User: A tyrosine on one strand of the target lies against two phenylalanines of a 94-residue minibinder. The target is small ribosomal subunit protein bS16 from Spirochaetota.

Target sequence: MSTSMRLKRFGSKKRPYYRIVVMDSRQAPSSKTIDEVGQYHPVENKEKQVIVDAAKVKSWLAKGVQPSATVKQLLNKQGITIDRTVQE

Starting binder: GKYDIEDVEDAIEFYKDALEIYKGAESKDREDYESLYHFFEFVVESGESKLKDLKKAMKENPGDYEEIKEKYDFAKELLEEAKKIYEILKEKIQ

How do they meet?

Reply: That tyrosine is target Y40, touched by F39 and F42 on binder helix 2. Binder helix 1 runs past target A69, L7, Y18, R9 and P16. All structures and outcomes here are computed, not measured, and reflect how a structure prediction model rates each variant's interface.

User: What does K2P+D17N+G24K do to the binder?

Reply: Loop residue K2 and helix 1 residue G24 have no lasting contacts, while D17 on helix 1 forms a salt bridge with target R9 and a hydrogen bond to target Y18. The predicted effect is positive, and this becomes the parent sequence for further changes. N17 hydrogen-bonds to target R9, K24 grazes target K13, and P2 stays clear. Binder K50 also reaches target A69. No single change can be credited.

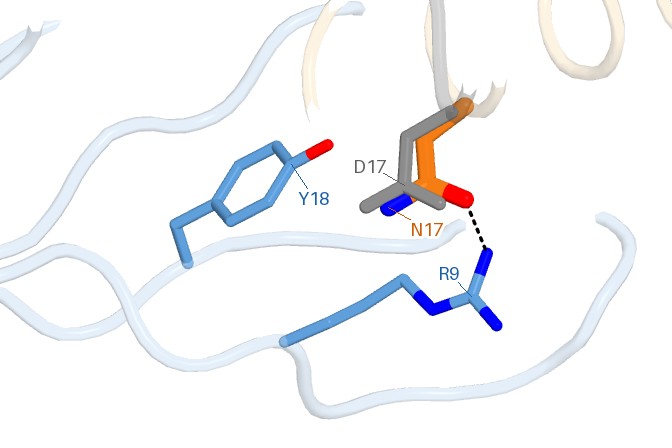
D17N beside target R9 and Y18, with the old side chain gray, the new one orange and target residues blue. In every panel, a dashed line is a polar contact in that particular model; the description keeps to bonds found in a majority of the models.

User: What about I21L+E41Q+E45W?

Reply: I21 on helix 1 rests on target P16 and P42. On helix 2, E45 pairs with target K77, which E41 brushes. Predicted affinity falls sharply, so the parent sequence stays. The binder sits differently, and none of the new residues holds a contact. Losing the fit against the prolines or the charge pair could be responsible.

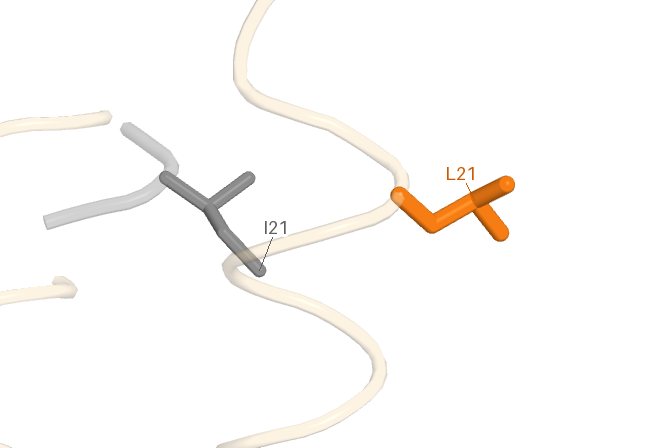
I21L, with the old binder laid onto the new pose.

User: And S35E+L36A+H38D?

Reply: All are on helix 2. S35 touches target V43 and hydrogen-bonds with target E44 and Q49, L36 skims target P42 and V43, and H38 leans on target K46. The predicted effect is strongly negative, with no reliable placement of the binder. Added acids near target E44 may be repelled, though the changes are not separated.

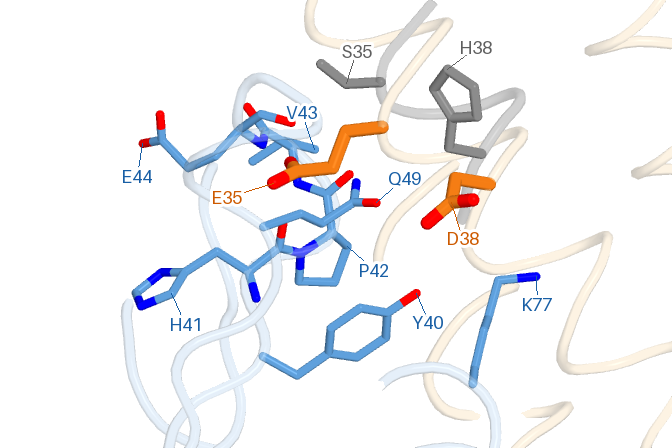
S35E+H38D overlaid on the parent pose, near target V43, E44 and Q49.

User: How does D10G+I21A+L36A fare?

Reply: D10 on helix 1 lightly touches target R6, L7 and S68, while I21 and L36 flank target P42. Predicted affinity drops steeply, and the binding mode becomes uncertain. The alanines remove nonpolar surface and glycine tends to loosen helices, so either could contribute.

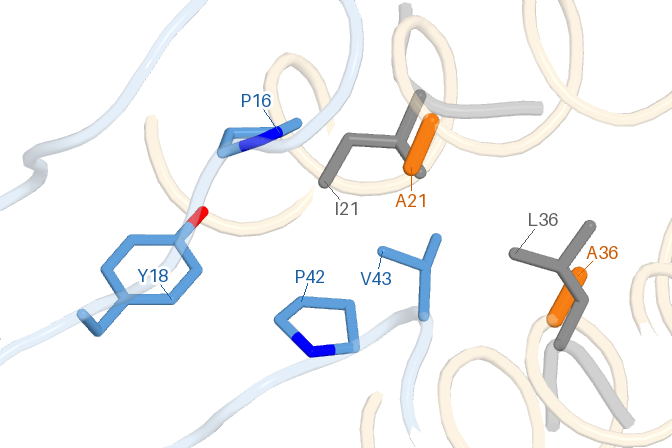
I21A+L36A on the parent pose, with target P16, Y18, P42 and V43.

User: What happens with A11Q?

Reply: A11 on helix 1 just reaches target T70. Predicted affinity falls. Glutamine brushes target A69, T70 and Q73, but binder S46 and K50 lose their packing on target Q73 and A69, respectively. The longer side chain may crowd its neighbours away.

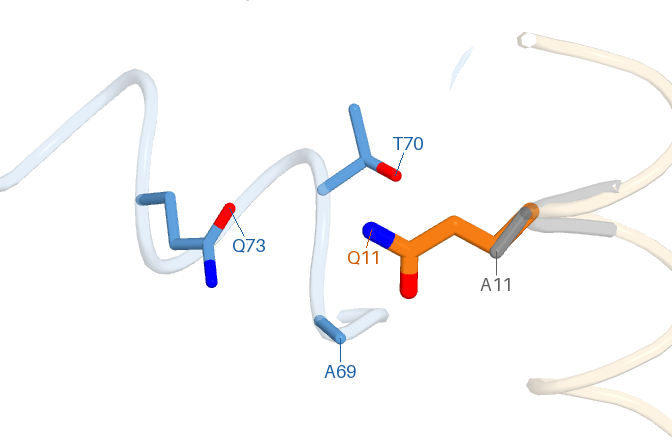
A11Q beside target A69, T70 and Q73.

User: What does F39Y do?

Reply: F39 lies against target Y40 and P42. The predicted effect is large and negative. Tyrosine keeps both partners, but binder I21 leaves target P42, and binder D32 loses a salt bridge to target R15. Despite some new contacts on helix 1, accommodating the hydroxyl seems to disturb the surrounding fit.

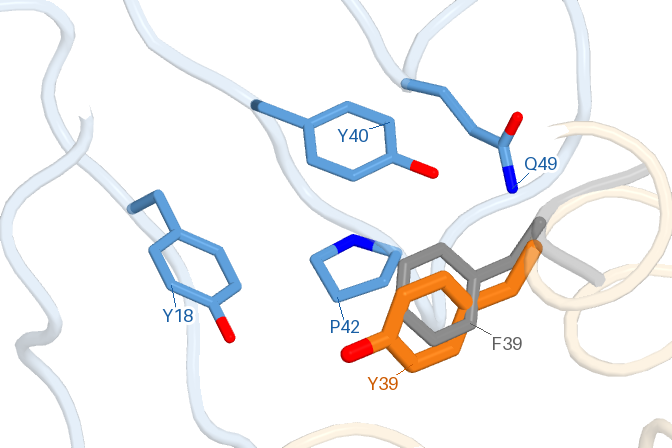
F39Y with target Y18, Y40, P42 and Q49.

User: And D10H?

Reply: D10 has only glancing contact with target R6, L7 and S68. Predicted affinity falls a long way, and no dependable pose emerges. Such light contacts hardly explain this, although the negative charge near target R6 may matter.

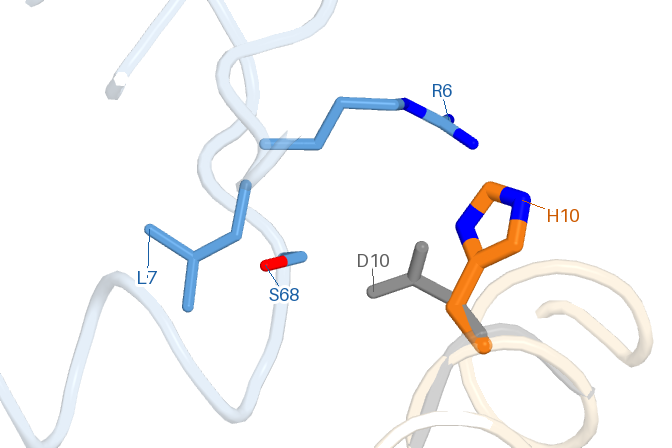
D10H overlaid on the parent pose, near target R6, L7 and S68.

User: How about F42M?

Reply: F42 nestles among target Y40, T70, Q73 and L74. The predicted effect is strongly negative. Methionine trades target L74 for K77, and binder S49 loses its hydrogen bond to target Q73 while binder E45 gains one. A flexible chain probably fills this space less well than a broad ring.

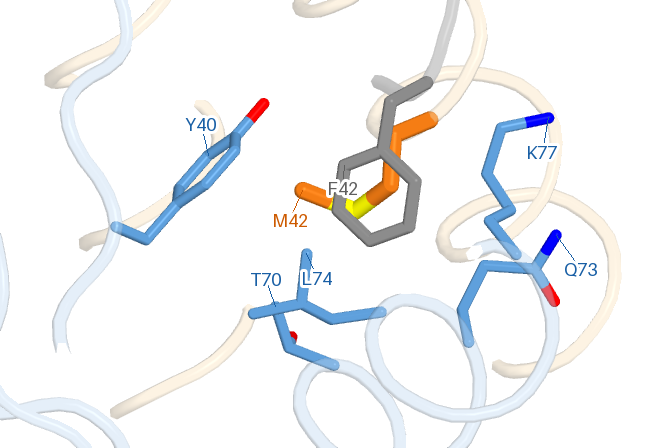
F42M among target Y40, T70, Q73, L74 and K77.

User: What comes of F14Y?

Reply: F14 on helix 1 sits against target L7, Y18 and T70. Predicted affinity plunges, and the model cannot place the binder with confidence. Only a hydroxyl is added, which suggests the spot lacks room or a partner for it.

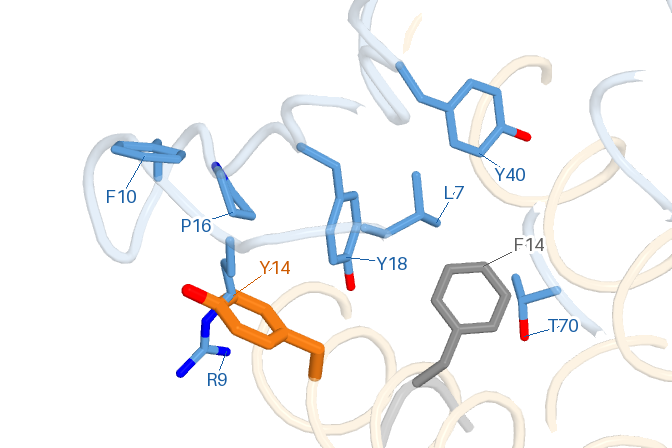
F14Y on the parent pose, with target L7, Y18 and T70.

User: And D32S?

Reply: D32 on helix 2 forms the salt bridge with target R15. Predicted affinity rises, and D32S joins the parent sequence. Serine gives up the bridge and only brushes target V43, so the contacts offer no clear explanation. A small neutral residue may sit more easily beside that target loop.

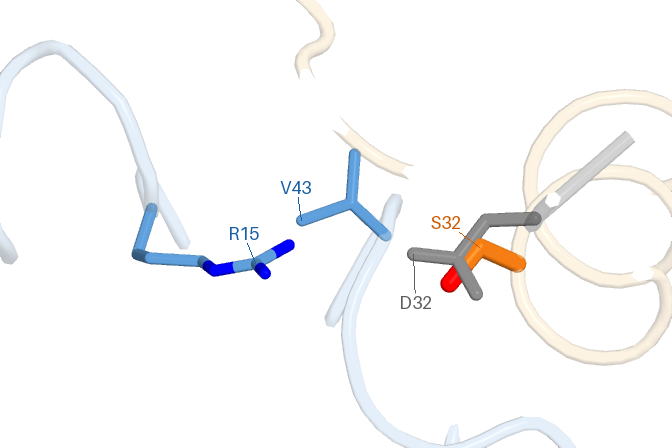
D32S with target R15 and V43.

User: What does S35R do?

Reply: S35 now touches target V43, and its backbone hydrogen-bonds to target Q49. There is a large fall in predicted affinity. Arginine keeps those contacts and adds target E44 and N45, so lost contacts are not the explanation. Its bulk may be costly so close to the loop.

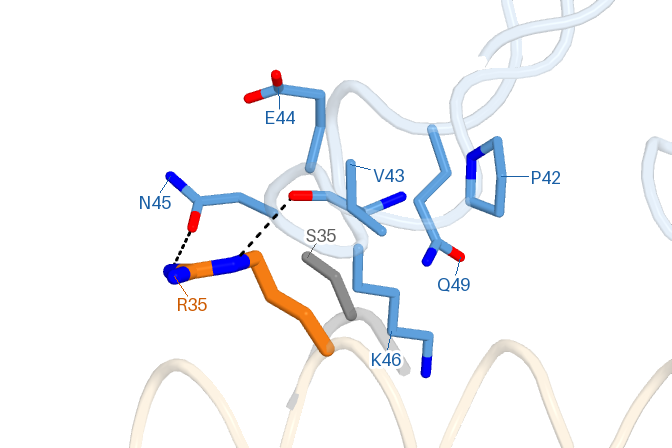
S35R beside target V43, E44, N45 and Q49.

User: What about D7F+F42Y+S46E?

Reply: D7 on helix 1 hydrogen-bonds to the backbone of target A69, F42 sits between target Y40 and L74, and S46 on helix 2 touches target Q73. The predicted effect is heavily negative, leaving no trustworthy pose. Phenylalanine cannot make the aspartate's hydrogen bond, and the other changes add polar bulk, so any of them might be responsible.

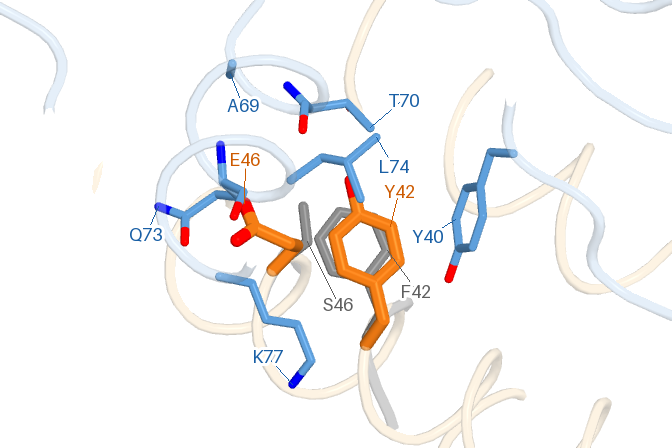
F42Y+S46E on the parent pose, near target Y40, T70, Q73 and L74.

User: How does F39L fare?

Reply: The F39 ring covers target Y40 and P42. Predicted affinity falls sharply. Leucine still touches both, and helix 1 gains contacts, but binder F42 comes off target Y40. As with tyrosine, the exact shape here appears to affect how neighbours pack.

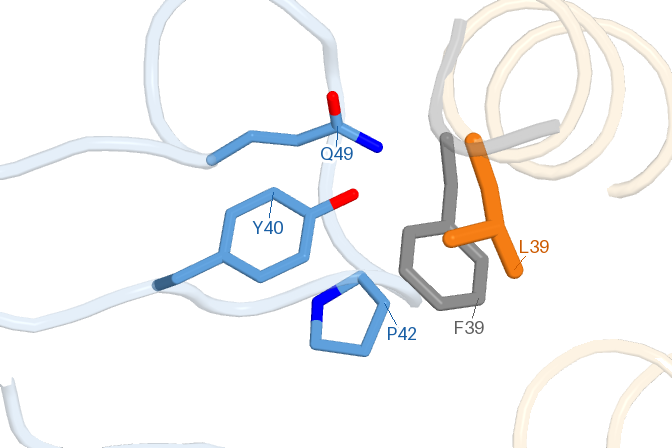
F39L with target Y40, P42 and Q49.

User: And D7E+F14G+S35Q?

Reply: D7 holds the backbone of target A69, F14 meets target L7, Y18 and T70, and S35 lies by target V43 and Q49. The predicted effect is strongly negative, and the binder's position is unresolved. Removing the ring is a plausible cause, but lengthening the other side chains could also hurt.

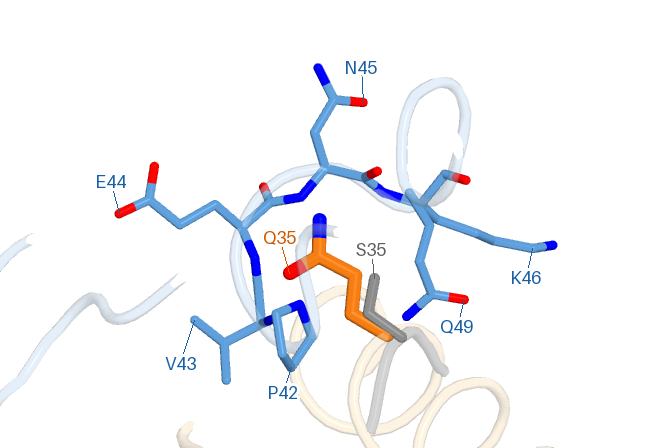
S35Q overlaid on the parent pose, near target V43, E44 and Q49.

User: What happens with K24L+H38I+F39D?

Reply: K24 lies near the similarly charged target K13, H38 skims target Y40, K46 and Q49, and F39 rests on target Y40 and P42. Predicted affinity drops steeply, with no convincing pose. Any relief of repulsion is probably outweighed by putting a charge on a nonpolar patch, though this design cannot isolate that.

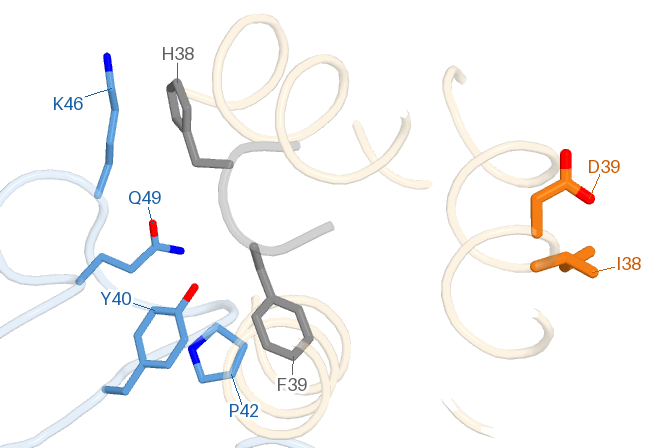
H38I+F39D on the parent pose, with target Y40, P42, K46 and Q49.

User: What about F39A?

Reply: This replaces the ring against target Y40 and P42 with a methyl group. The predicted effect is large and negative, and no reliable complex emerges. Alanine is presumably too short to span the patch. Together with tyrosine and leucine, it points to a need for a flat, fully nonpolar ring.

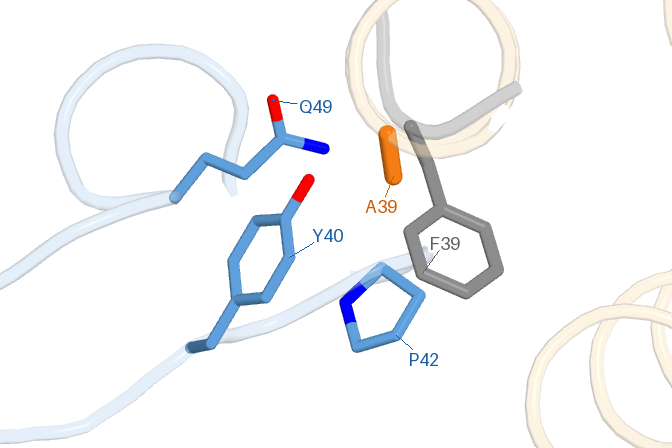
F39A on the parent pose, beside target Y40, P42 and Q49.

User: And S27V?

Reply: S27, in the loop between helices 1 and 2, has no persistent target contact. The predicted effect is positive, and S27V enters the parent sequence. Valine makes no lasting contact either, but binder A25 now meets target P16, binder E26 bonds backbone to backbone with target K14, and binder S32 hydrogen-bonds to the backbone of target V43. Valine may favor a loop shape that presents these neighbours better.

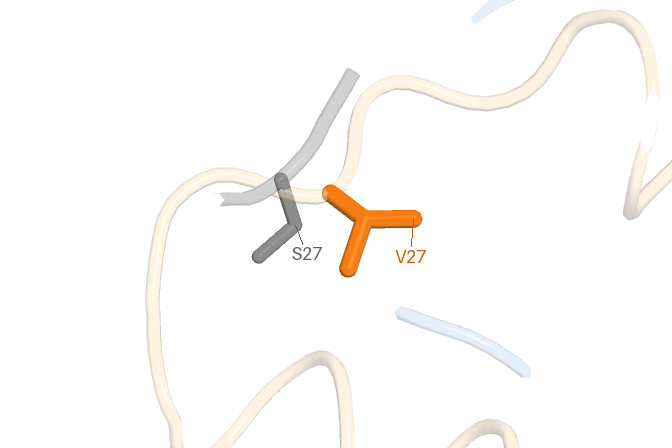
S27V, with no target residue close enough to be drawn.

User: What does F14L+I21L+F42A do?

Reply: F14 contacts target L7, Y18 and T70; I21 contacts target P16, Y18 and P42; and F42 contacts target Y40, T70, Q73 and L74. Predicted affinity falls greatly, and the model finds no assured placement. Shrinking or reshaping these side chains together likely undoes the nonpolar centre of the interface.

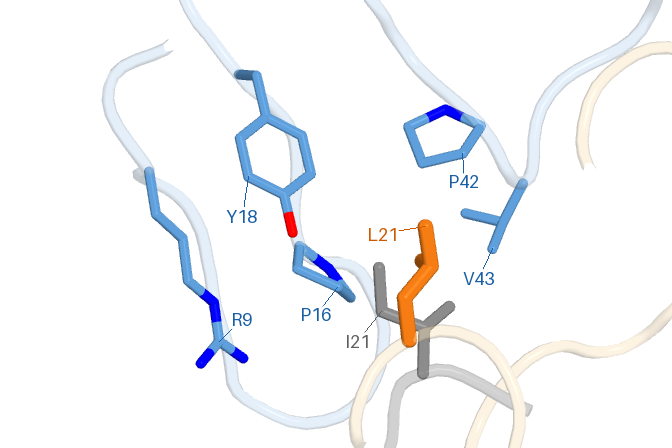
I21L with target R9, P16, Y18, P42 and V43.

User: Which design is best overall?

Reply: The one carrying K2P+D17N+G24K+S27V+D32S, which has a confidently modelled interface and a predicted affinity far above that of the start.

Its sequence: GPYDIEDVEDAIEFYKNALEIYKKAEVKDRESYESLYHFFEFVVESGESKLKDLKKAMKENPGDYEEIKEKYDFAKELLEEAKKIYEILKEKIQ

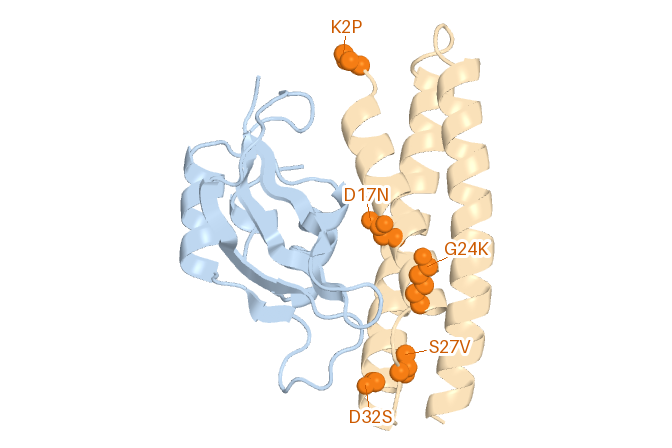
The whole final complex, with the target pale blue, the binder pale orange and side chains that differ from the start as orange spheres.

User: So what does this target want from a binder?

Reply: The predictions favor phenylalanine at binder positions 14, 39 and 42, covering the surface formed by target L7, Y18, Y40, P42, T70 and L74. Each is sensitive to even a conservative single change. Binder I21 extends that patch to target P16, although it is only ever changed alongside other residues.

Around this centre, the best design pairs binder D10 with target R6, E20 with target R9, and E41 and E45 with target K77, while D7 bonds to the backbone of target A69. Of these, only D10 is tested alone. The predictions also favor small side chains at binder positions 11 and 35, serine over aspartate at 32, and valine at loop position 27.

They argue against adding hydroxyls to the central rings, shrinking those rings, or pushing bulk toward the target loop around V43. Extra contacts alone do not ensure higher predicted affinity, and the gains here come from adjusting the edges while the aromatic centre stays intact.